User: Which surface of the target, a type II restriction endonuclease from Morganella morganii, does this antibody Fv cover?

Target: MRDALKLSSACIKSLSAVEAVPDRSNQHELNGVAQLRDILGNDKKSFVVNFSIRGKDGYTQSNVTWYDARKEHPTRTEYRLYFRTNDVMSQAKEGSTLIFGLDSKNNFWAELII

Starting design: VH: QVQLVQSGAEVKKPGSSVKVSCKASGYTFGDIIIHWVRQAPGQGLEWMGWIFLSRGLTQYNEKFKGRVTITADKSTSTAYMELSSLRSEDTAVYYCAREKDFRYYWGQGTTVTVSS VL: DIQMTQSPSSLSASVGDRVTITCKASQNINYFLAWYQQKPGKAPKSLISSADDLASGVPSRFSGSGSGTDFTLTISSLQPEDFATYFCQQYKGYPPTFGQGTKVEIK

Backbone model:
Amino acid sequence: MRDALKLSSACIKSLSAVEAVPDRSNQHELNGVAQLRDILGNDKKSFVVNFSIRGKDGYTQSNVTWYDARKEHPTRTEYRLYFRTNDVMSQAKEGSTLIFGLDSKNNFWAELII
Amino acid sequence: QVQLVQSGAEVKKPGSSVKVSCKASGYTFGDIIIHWVRQAPGQGLEWMGWIFLSRGLTQYNEKFKGRVTITADKSTSTAYMELSSLRSEDTAVYYCAREKDFRYYWGQGTTVTVSS
Amino acid sequence: DIQMTQSPSSLSASVGDRVTITCKASQNINYFLAWYQQKPGKAPKSLISSADDLASGVPSRFSGSGSGTDFTLTISSLQPEDFATYFCQQYKGYPPTFGQGTKVEIK
């Protein structure tokens, strides 16, 4: 049923090896996402994200934390997304594309292209 | 609502092994991370390892290197923790916990007593 | 391993008191700290994740704060059902590690 999602304010990211397949944990920590600040703001927050394989039916939900990893630094910021692996992200590889964006109802999506 | 039901209490001799089960009910198998955590009498909590059920991925605390094995049976939605070469210091309550988004939802605990 | 040190190890308080428990990590764990409540003979119960994110169904009198190495759990007005042992846990690094606990007792 589901056509490819039409996502507004999309952020497209190519995953590094450690972002895709963390060696020693079941968690993902993504950097290079500063453009999401226009949607998420400056404050640490946790929110639900719908994770899917782009073009396939179905999704899973995970709580994602947005935070500044350099909060204590007087002039620099480094925003990251942090979340536990799930059935979608456990399929990610180095070089996989992840698309973040909002659907027409302002639900946050993370779509993996494999 | 996921409920975790663990196997019953066990009394074991030093040098033997124990295998504790943790059955998830009221849930479709999938995106489940199960942790094993123990608590010796009057003591704090000690993480032993985890399993991601859908992929069979595991990670263990190096403190238990070679003694702990965590497995799962997808057909029964059951995780297992086996601890070998038991010592009296292994006397504890053993918990399984389902994790969702860094929050644990605990089983009732399984008391393992190691005595000669 | 990342060590988690709680203070105090125990305290006595009355119903209605404001209670503060601290947790210090041996290295930077950003916001990746959880708080648990455990009553005697029971499994622990999640209260807070990500330093300040209250779990569903947990009363609003519970709050968390902190980042980096120093974290605080606050109970704004202690209730009879809050007498328990409280643990912090870091999940930034492996193995995840717990504080030694803080027992909150009736004065």

Model: It covers strands bearing Tyr67, Tyr82 and Arg84, the loops around Asn26, Lys44 and Asp87, and a helix at Ser90. Residues with no chain named are the target's, and numbering is sequential along each chain, not by an antibody scheme. All structures and binding changes here are predictions rather than measurements.

User: Light-chain Ser50 hydrogen-bonds to Lys44 through its own backbone. Serine 50 to glutamine: keep or toss?

Model: Either; predicted binding is about the same, so the parent sequence, the best design so far, stands. Glutamine adds hydrogen bonds to Ser46 and Thr65, but light-chain Asp53 loses Lys44 and Ser46, probably an even trade.

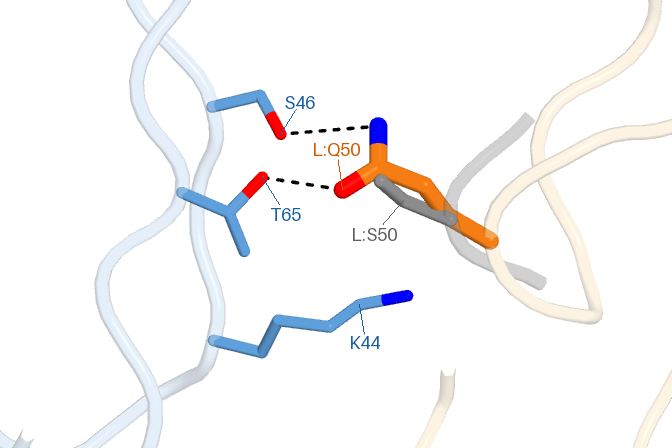
Light-chain serine 50 (gray) to glutamine (orange), with target Lys44, Ser46 and Thr65 (blue). Each close-up shows one of several predicted models, with close polar atoms joined by dashes; a bond that most other predictions lack is treated as absent in the text.

User: Heavy-chain Ile33 rests against Arg84, and heavy-chain Ser54 hydrogen-bonds to Asp87. Does isoleucine 33 to threonine with serine 54 to tyrosine give tighter binding?

Model: No, predicted binding is weaker. Threonine only grazes Asn26, tyrosine finds no stable partner, and the antibody shifts. Either lost contact could be responsible.

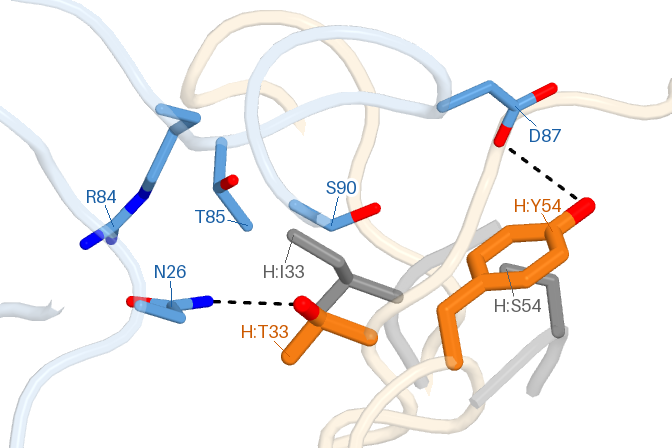
Heavy-chain isoleucine 33 to threonine and serine 54 to tyrosine, with Asn26, Arg84 and Asp87.

User: Heavy-chain Asp31 touches Asn86 and hydrogen-bonds to Thr60 and the Asp87 backbone. What would you expect from aspartate 31 to glutamine, plus heavy-chain isoleucine 33 to glutamine beside Arg84?

Model: Probably no change in binding. Heavy-chain Gln31 only brushes Asp87, while heavy-chain Gln33 keeps Arg84 and bonds to Asn26 and the Thr85 backbone. Gain may offset loss.

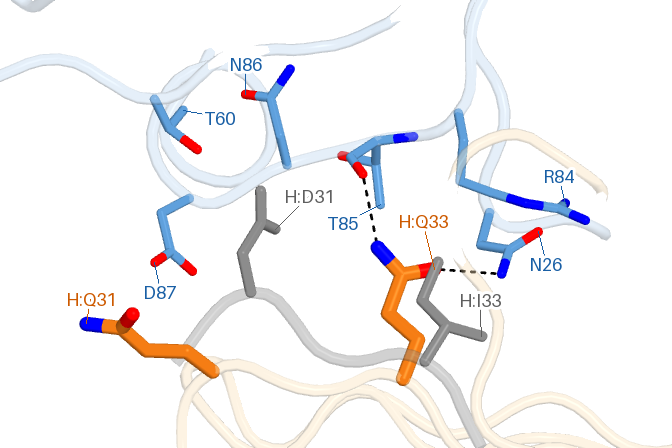
Heavy-chain aspartate 31 and isoleucine 33 to glutamine, with Asn26, Thr85 and Asp87.

User: Heavy-chain Ile33 meets Arg84, and light-chain Asn30 meets Tyr67. Is isoleucine 33 to leucine with asparagine 30 to tyrosine favourable or unfavourable?

Model: Favourable in the prediction, and both enter the parent sequence. Leucine retains Arg84, while tyrosine spans Tyr67 and Ala69. The ring may bury more surface, but this step cannot separate the replacements.

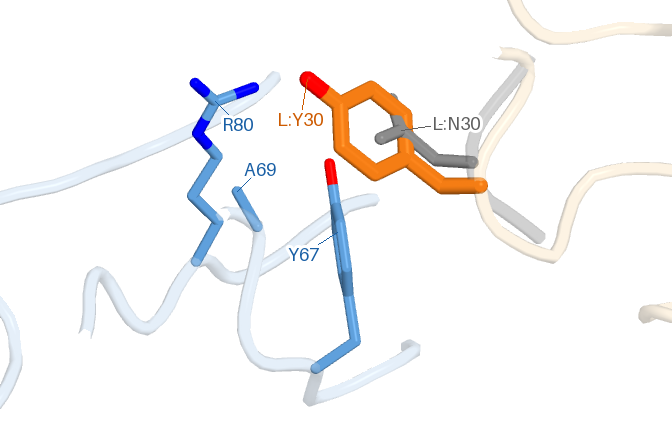
Light-chain asparagine 30 to tyrosine, with Tyr67 and Ala69.

User: Heavy-chain Gln59 now lies against Arg24 and Ser25, bonding to the Asp23 and Ser25 backbones. Glutamine 59 to serine: keep or toss?

Model: Keep; predicted binding improves, so serine is carried forward. It touches Arg24 and bonds to its backbone. The contacts alone do not explain the gain, though a short side chain may fit this loop more easily.

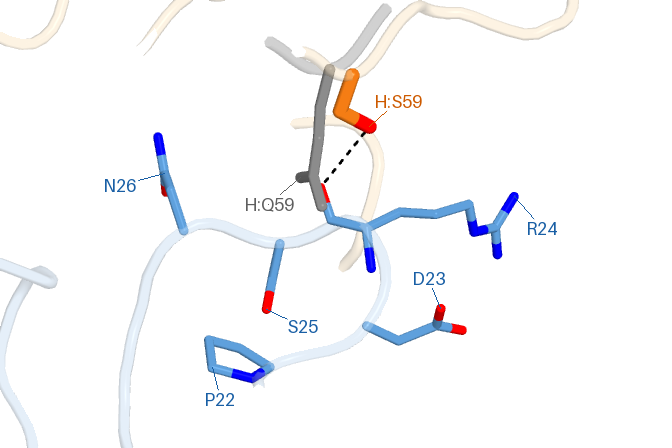
Heavy-chain glutamine 59 to serine, with Asp23, Arg24 and Ser25.

User: Light-chain Ser50 bonds to Lys44 through both backbone and side chain. Does the serine 50 to aspartate variant bind more tightly than the parent sequence?

Model: No, computed binding is essentially unchanged. Aspartate keeps the backbone bond and swaps the other for one to Thr65, apparently of similar value.

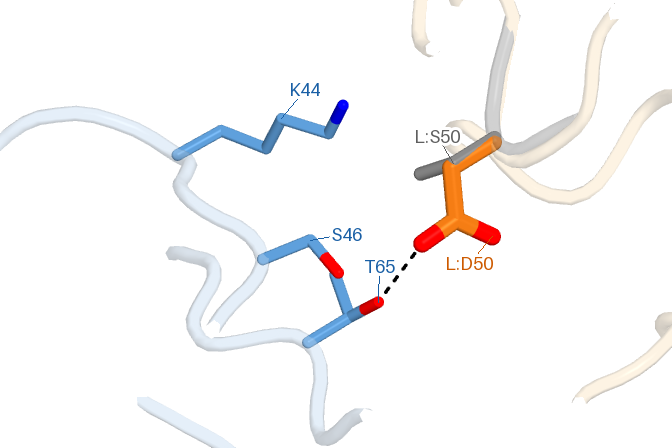
Light-chain serine 50 to aspartate, with Lys44 and Thr65.

User: Heavy-chain Arg55 bonds to Ser90 and the Asp87 backbone and touches Gln91. Light-chain Tyr31 lies on Lys44 and Tyr67 and bonds to Lys71. What should arginine 55 to histidine with tyrosine 31 to tryptophan do to binding?

Model: They are expected to weaken it greatly. Histidine contacts only Asp87, tryptophan keeps its neighbours without the Lys71 bond, and heavy-chain contacts with Thr60 and Arg84 are lost. Shorter reach or the missing hydroxyl could be the cause.

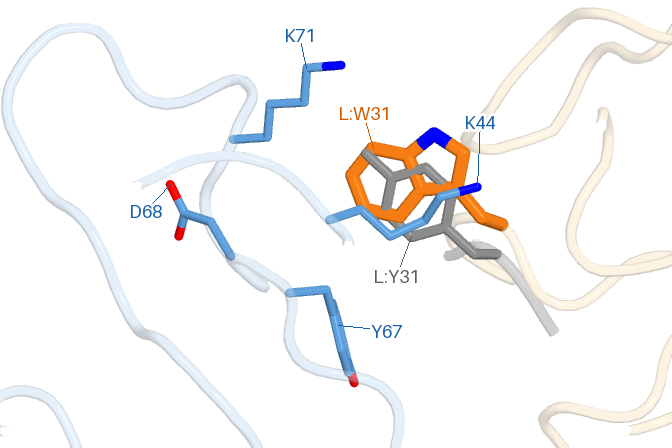
Light-chain tyrosine 31 to tryptophan, with Lys44, Tyr67 and Lys71.

User: Heavy-chain Leu57 has no lasting contact. Light-chain Lys92 pairs with Glu29, touches Tyr82, sits near Arg80 and bonds through its backbone to Gln27. State whether leucine 57 to tryptophan with lysine 92 to arginine is favourable or unfavourable.

Model: Favourable, as modelled, and both join the parent sequence. Tryptophan reaches Pro22 and Ser90, while arginine keeps lysine's contacts and adds a hydrogen bond to Tyr67. Greater reach plausibly helps at either site.

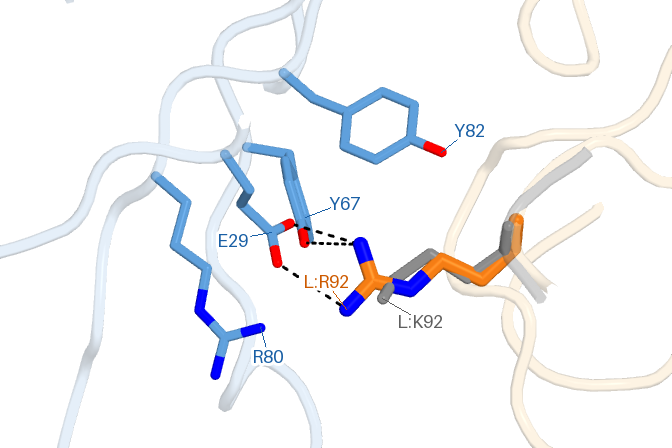
Light-chain lysine 92 to arginine, with Glu29, Tyr67 and Tyr82.

User: Heavy-chain Phe52 covers Thr85, Asn86 and Ser90. Phenylalanine 52 to tyrosine: keep or toss?

Model: Either; predicted binding holds level, so phenylalanine stays. Tyrosine bonds to the Asn86 and Asp87 backbones but leaves Ser90. The new bonds may merely repay the cost of taking a hydroxyl out of water.

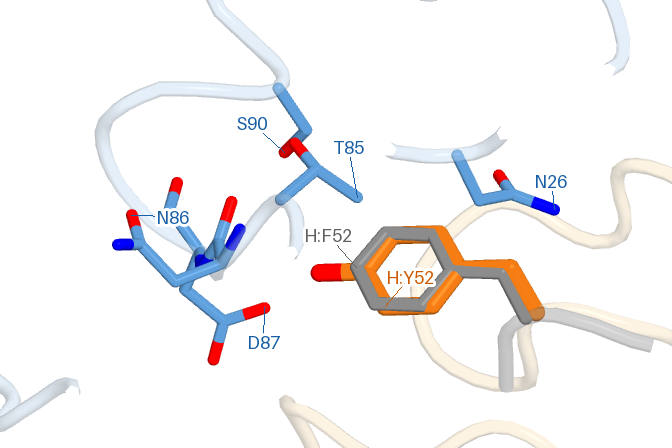
Heavy-chain phenylalanine 52 to tyrosine, with Asn86, Asp87 and Ser90.

User: Light-chain Ser50 still bonds to Lys44. In the current parent sequence, does serine 50 to aspartate tighten binding?

Model: No, the prediction is again essentially unchanged. Aspartate gains Thr65 while light-chain Asp53 loses Ser46, which suggests bonds are just being redistributed.

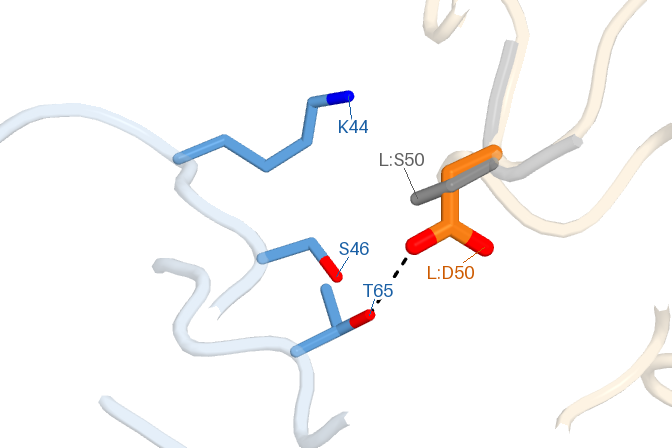
Light-chain serine 50 to aspartate, with Lys44, Ser46 and Thr65.

User: Heavy-chain Arg55 now leans on Ser90, and light-chain Arg92 engages Gln27, Glu29, Tyr67 and Tyr82. What do you expect from arginine 55 to leucine with arginine 92 to methionine?

Model: Much weaker predicted binding. Leucine hardly reaches Ser90. Methionine keeps Gln27 and Tyr82 but loses the Glu29 salt bridge and Tyr67 bond. Those polar losses are a likely cause, although both steps with large drops also remove heavy-chain Arg55.

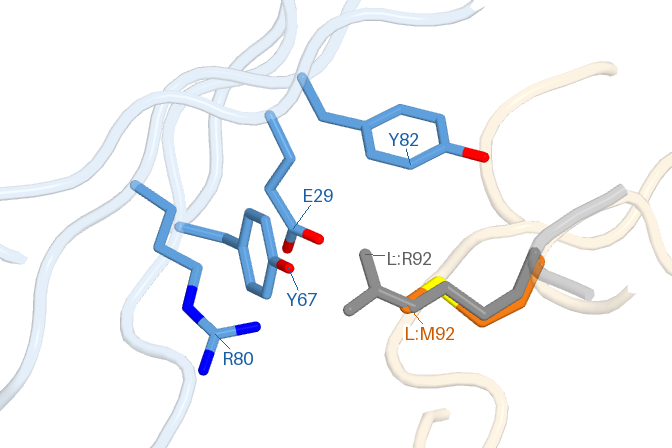
Light-chain arginine 92 to methionine, with Glu29, Tyr67 and Tyr82.

User: Heavy-chain Phe102 lies across Tyr82, Phe83 and Arg84, and light-chain Ser50 holds Lys44. Is phenylalanine 102 to methionine with serine 50 to tyrosine favourable or unfavourable?

Model: Unfavourable, by prediction. Methionine only skims Arg84. Tyrosine reaches Thr65 and Tyr82, but light-chain Tyr91 and Arg92 each lose an interaction with Tyr82. The missing ring, or crowding from the new one, may unsettle this patch.

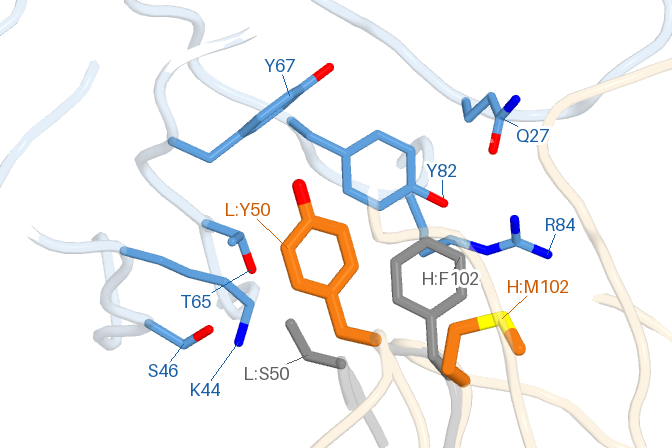
Heavy-chain phenylalanine 102 to methionine and light-chain serine 50 to tyrosine, with Thr65, Tyr82 and Arg84.

User: From those same parent contacts, heavy-chain phenylalanine 102 to tryptophan with light-chain serine 50 to leucine: keep or toss?

Model: Either; modelled binding is similar, and the parent sequence stands. Tryptophan keeps phenylalanine's partners and adds Gln27, while leucine touches Lys44 and Thr65 without hydrogen bonds. Retaining an aromatic ring may be what preserves the patch.

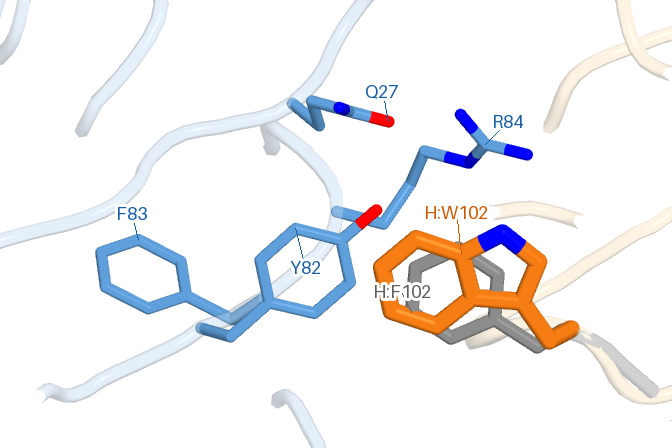
Heavy-chain phenylalanine 102 to tryptophan, with Gln27, Tyr82, Phe83 and Arg84.

User: Heavy-chain Asp31 bonds to Thr60 and touches Asn86 and Asp87. Heavy-chain Asp101 meets Ser62 and Asn63, bonding to the latter's backbone. Does aspartate 31 to alanine with aspartate 101 to proline give tighter binding?

Model: No, computed binding is weaker. Alanine scarcely meets Asp87, and proline rests on Gln61 and Ser62 without the Asn63 bond. Since an earlier step tolerates losing heavy-chain Asp31, proline reshaping its loop is the likelier, though unproven, cause.

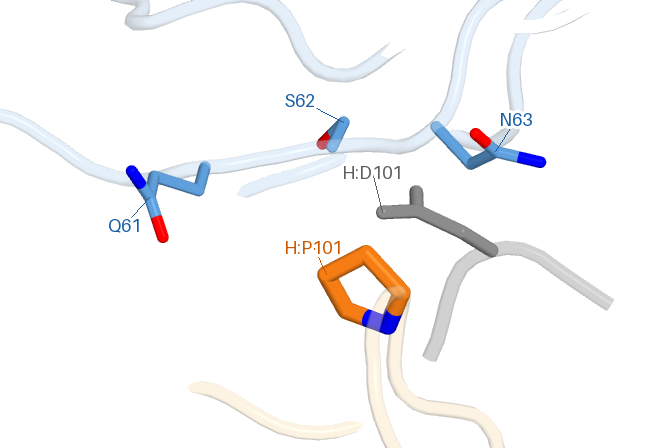
Heavy-chain aspartate 101 to proline, with Gln61, Ser62 and Asn63, the old binder overlaid on the new pose.

User: Light-chain Phe32 covers Thr65, Tyr67 and Tyr82. What would phenylalanine 32 to methionine do, together with heavy-chain aspartate 31 to serine beside Thr60, Asn86 and Asp87?

Model: Probably nothing to predicted binding, so neither is adopted. Methionine retains both tyrosines, and serine bonds to the Asp87 backbone. Relief of charge repulsion with Asp87 may balance the lost contacts.

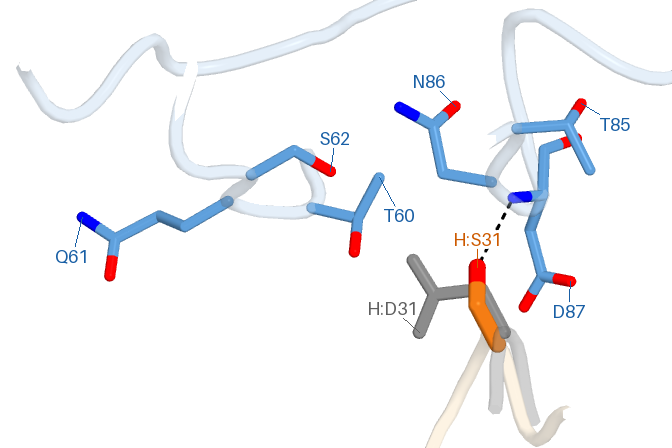
Heavy-chain aspartate 31 to serine, with Thr60, Asn86 and Asp87.

User: Which design is best overall?

Model: The one carrying heavy-chain Leu33, Trp57 and Ser59 with light-chain Tyr30 and Arg92. It is predicted to bind far better than the start, with a confidently modelled interface.

Final design: VH: QVQLVQSGAEVKKPGSSVKVSCKASGYTFGDILIHWVRQAPGQGLEWMGWIFLSRGWTSYNEKFKGRVTITADKSTSTAYMELSSLRSEDTAVYYCAREKDFRYYWGQGTTVTVSS VL: DIQMTQSPSSLSASVGDRVTITCKASQNIYYFLAWYQQKPGKAPKSLISSADDLASGVPSRFSGSGSGTDFTLTISSLQPEDFATYFCQQYRGYPPTFGQGTKVEIK

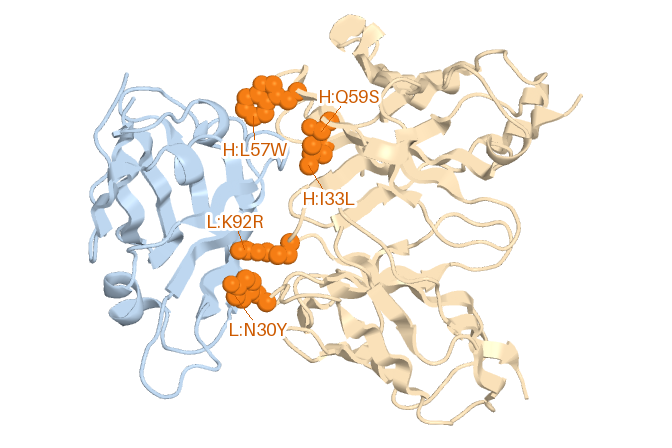
The final complex, with the target pale blue, the binder pale orange and replaced side chains as orange spheres.

User: What does this target want from a binder?

Model: The predictions favour large, mostly aromatic side chains over Tyr67 and the Tyr82 to Arg84 strand, supplied by heavy-chain Phe102 and light-chain Tyr30, Tyr31, Phe32 and Tyr91. Around them, opposite charges pair: heavy-chain Glu99 with Arg84, light-chain Arg92 with Glu29, and light-chain Asp52 and Asp53 with Lys44.

On the heavy chain, they favour leucine at 33, rings at 50, 52 and 57 between the Pro22 loop and Ser90, and a small serine at 59, the only gain traced to a single replacement. Varying light-chain 50 or heavy-chain 31 brings no predicted benefit.

With the caution that every loss comes from paired replacements, the predictions argue most against giving up heavy-chain Arg55, light-chain Tyr31 or the positive charge at light-chain 92. They also disfavour heavy-chain threonine at 33 with tyrosine at 54, proline at 101, and loss of the ring at 102.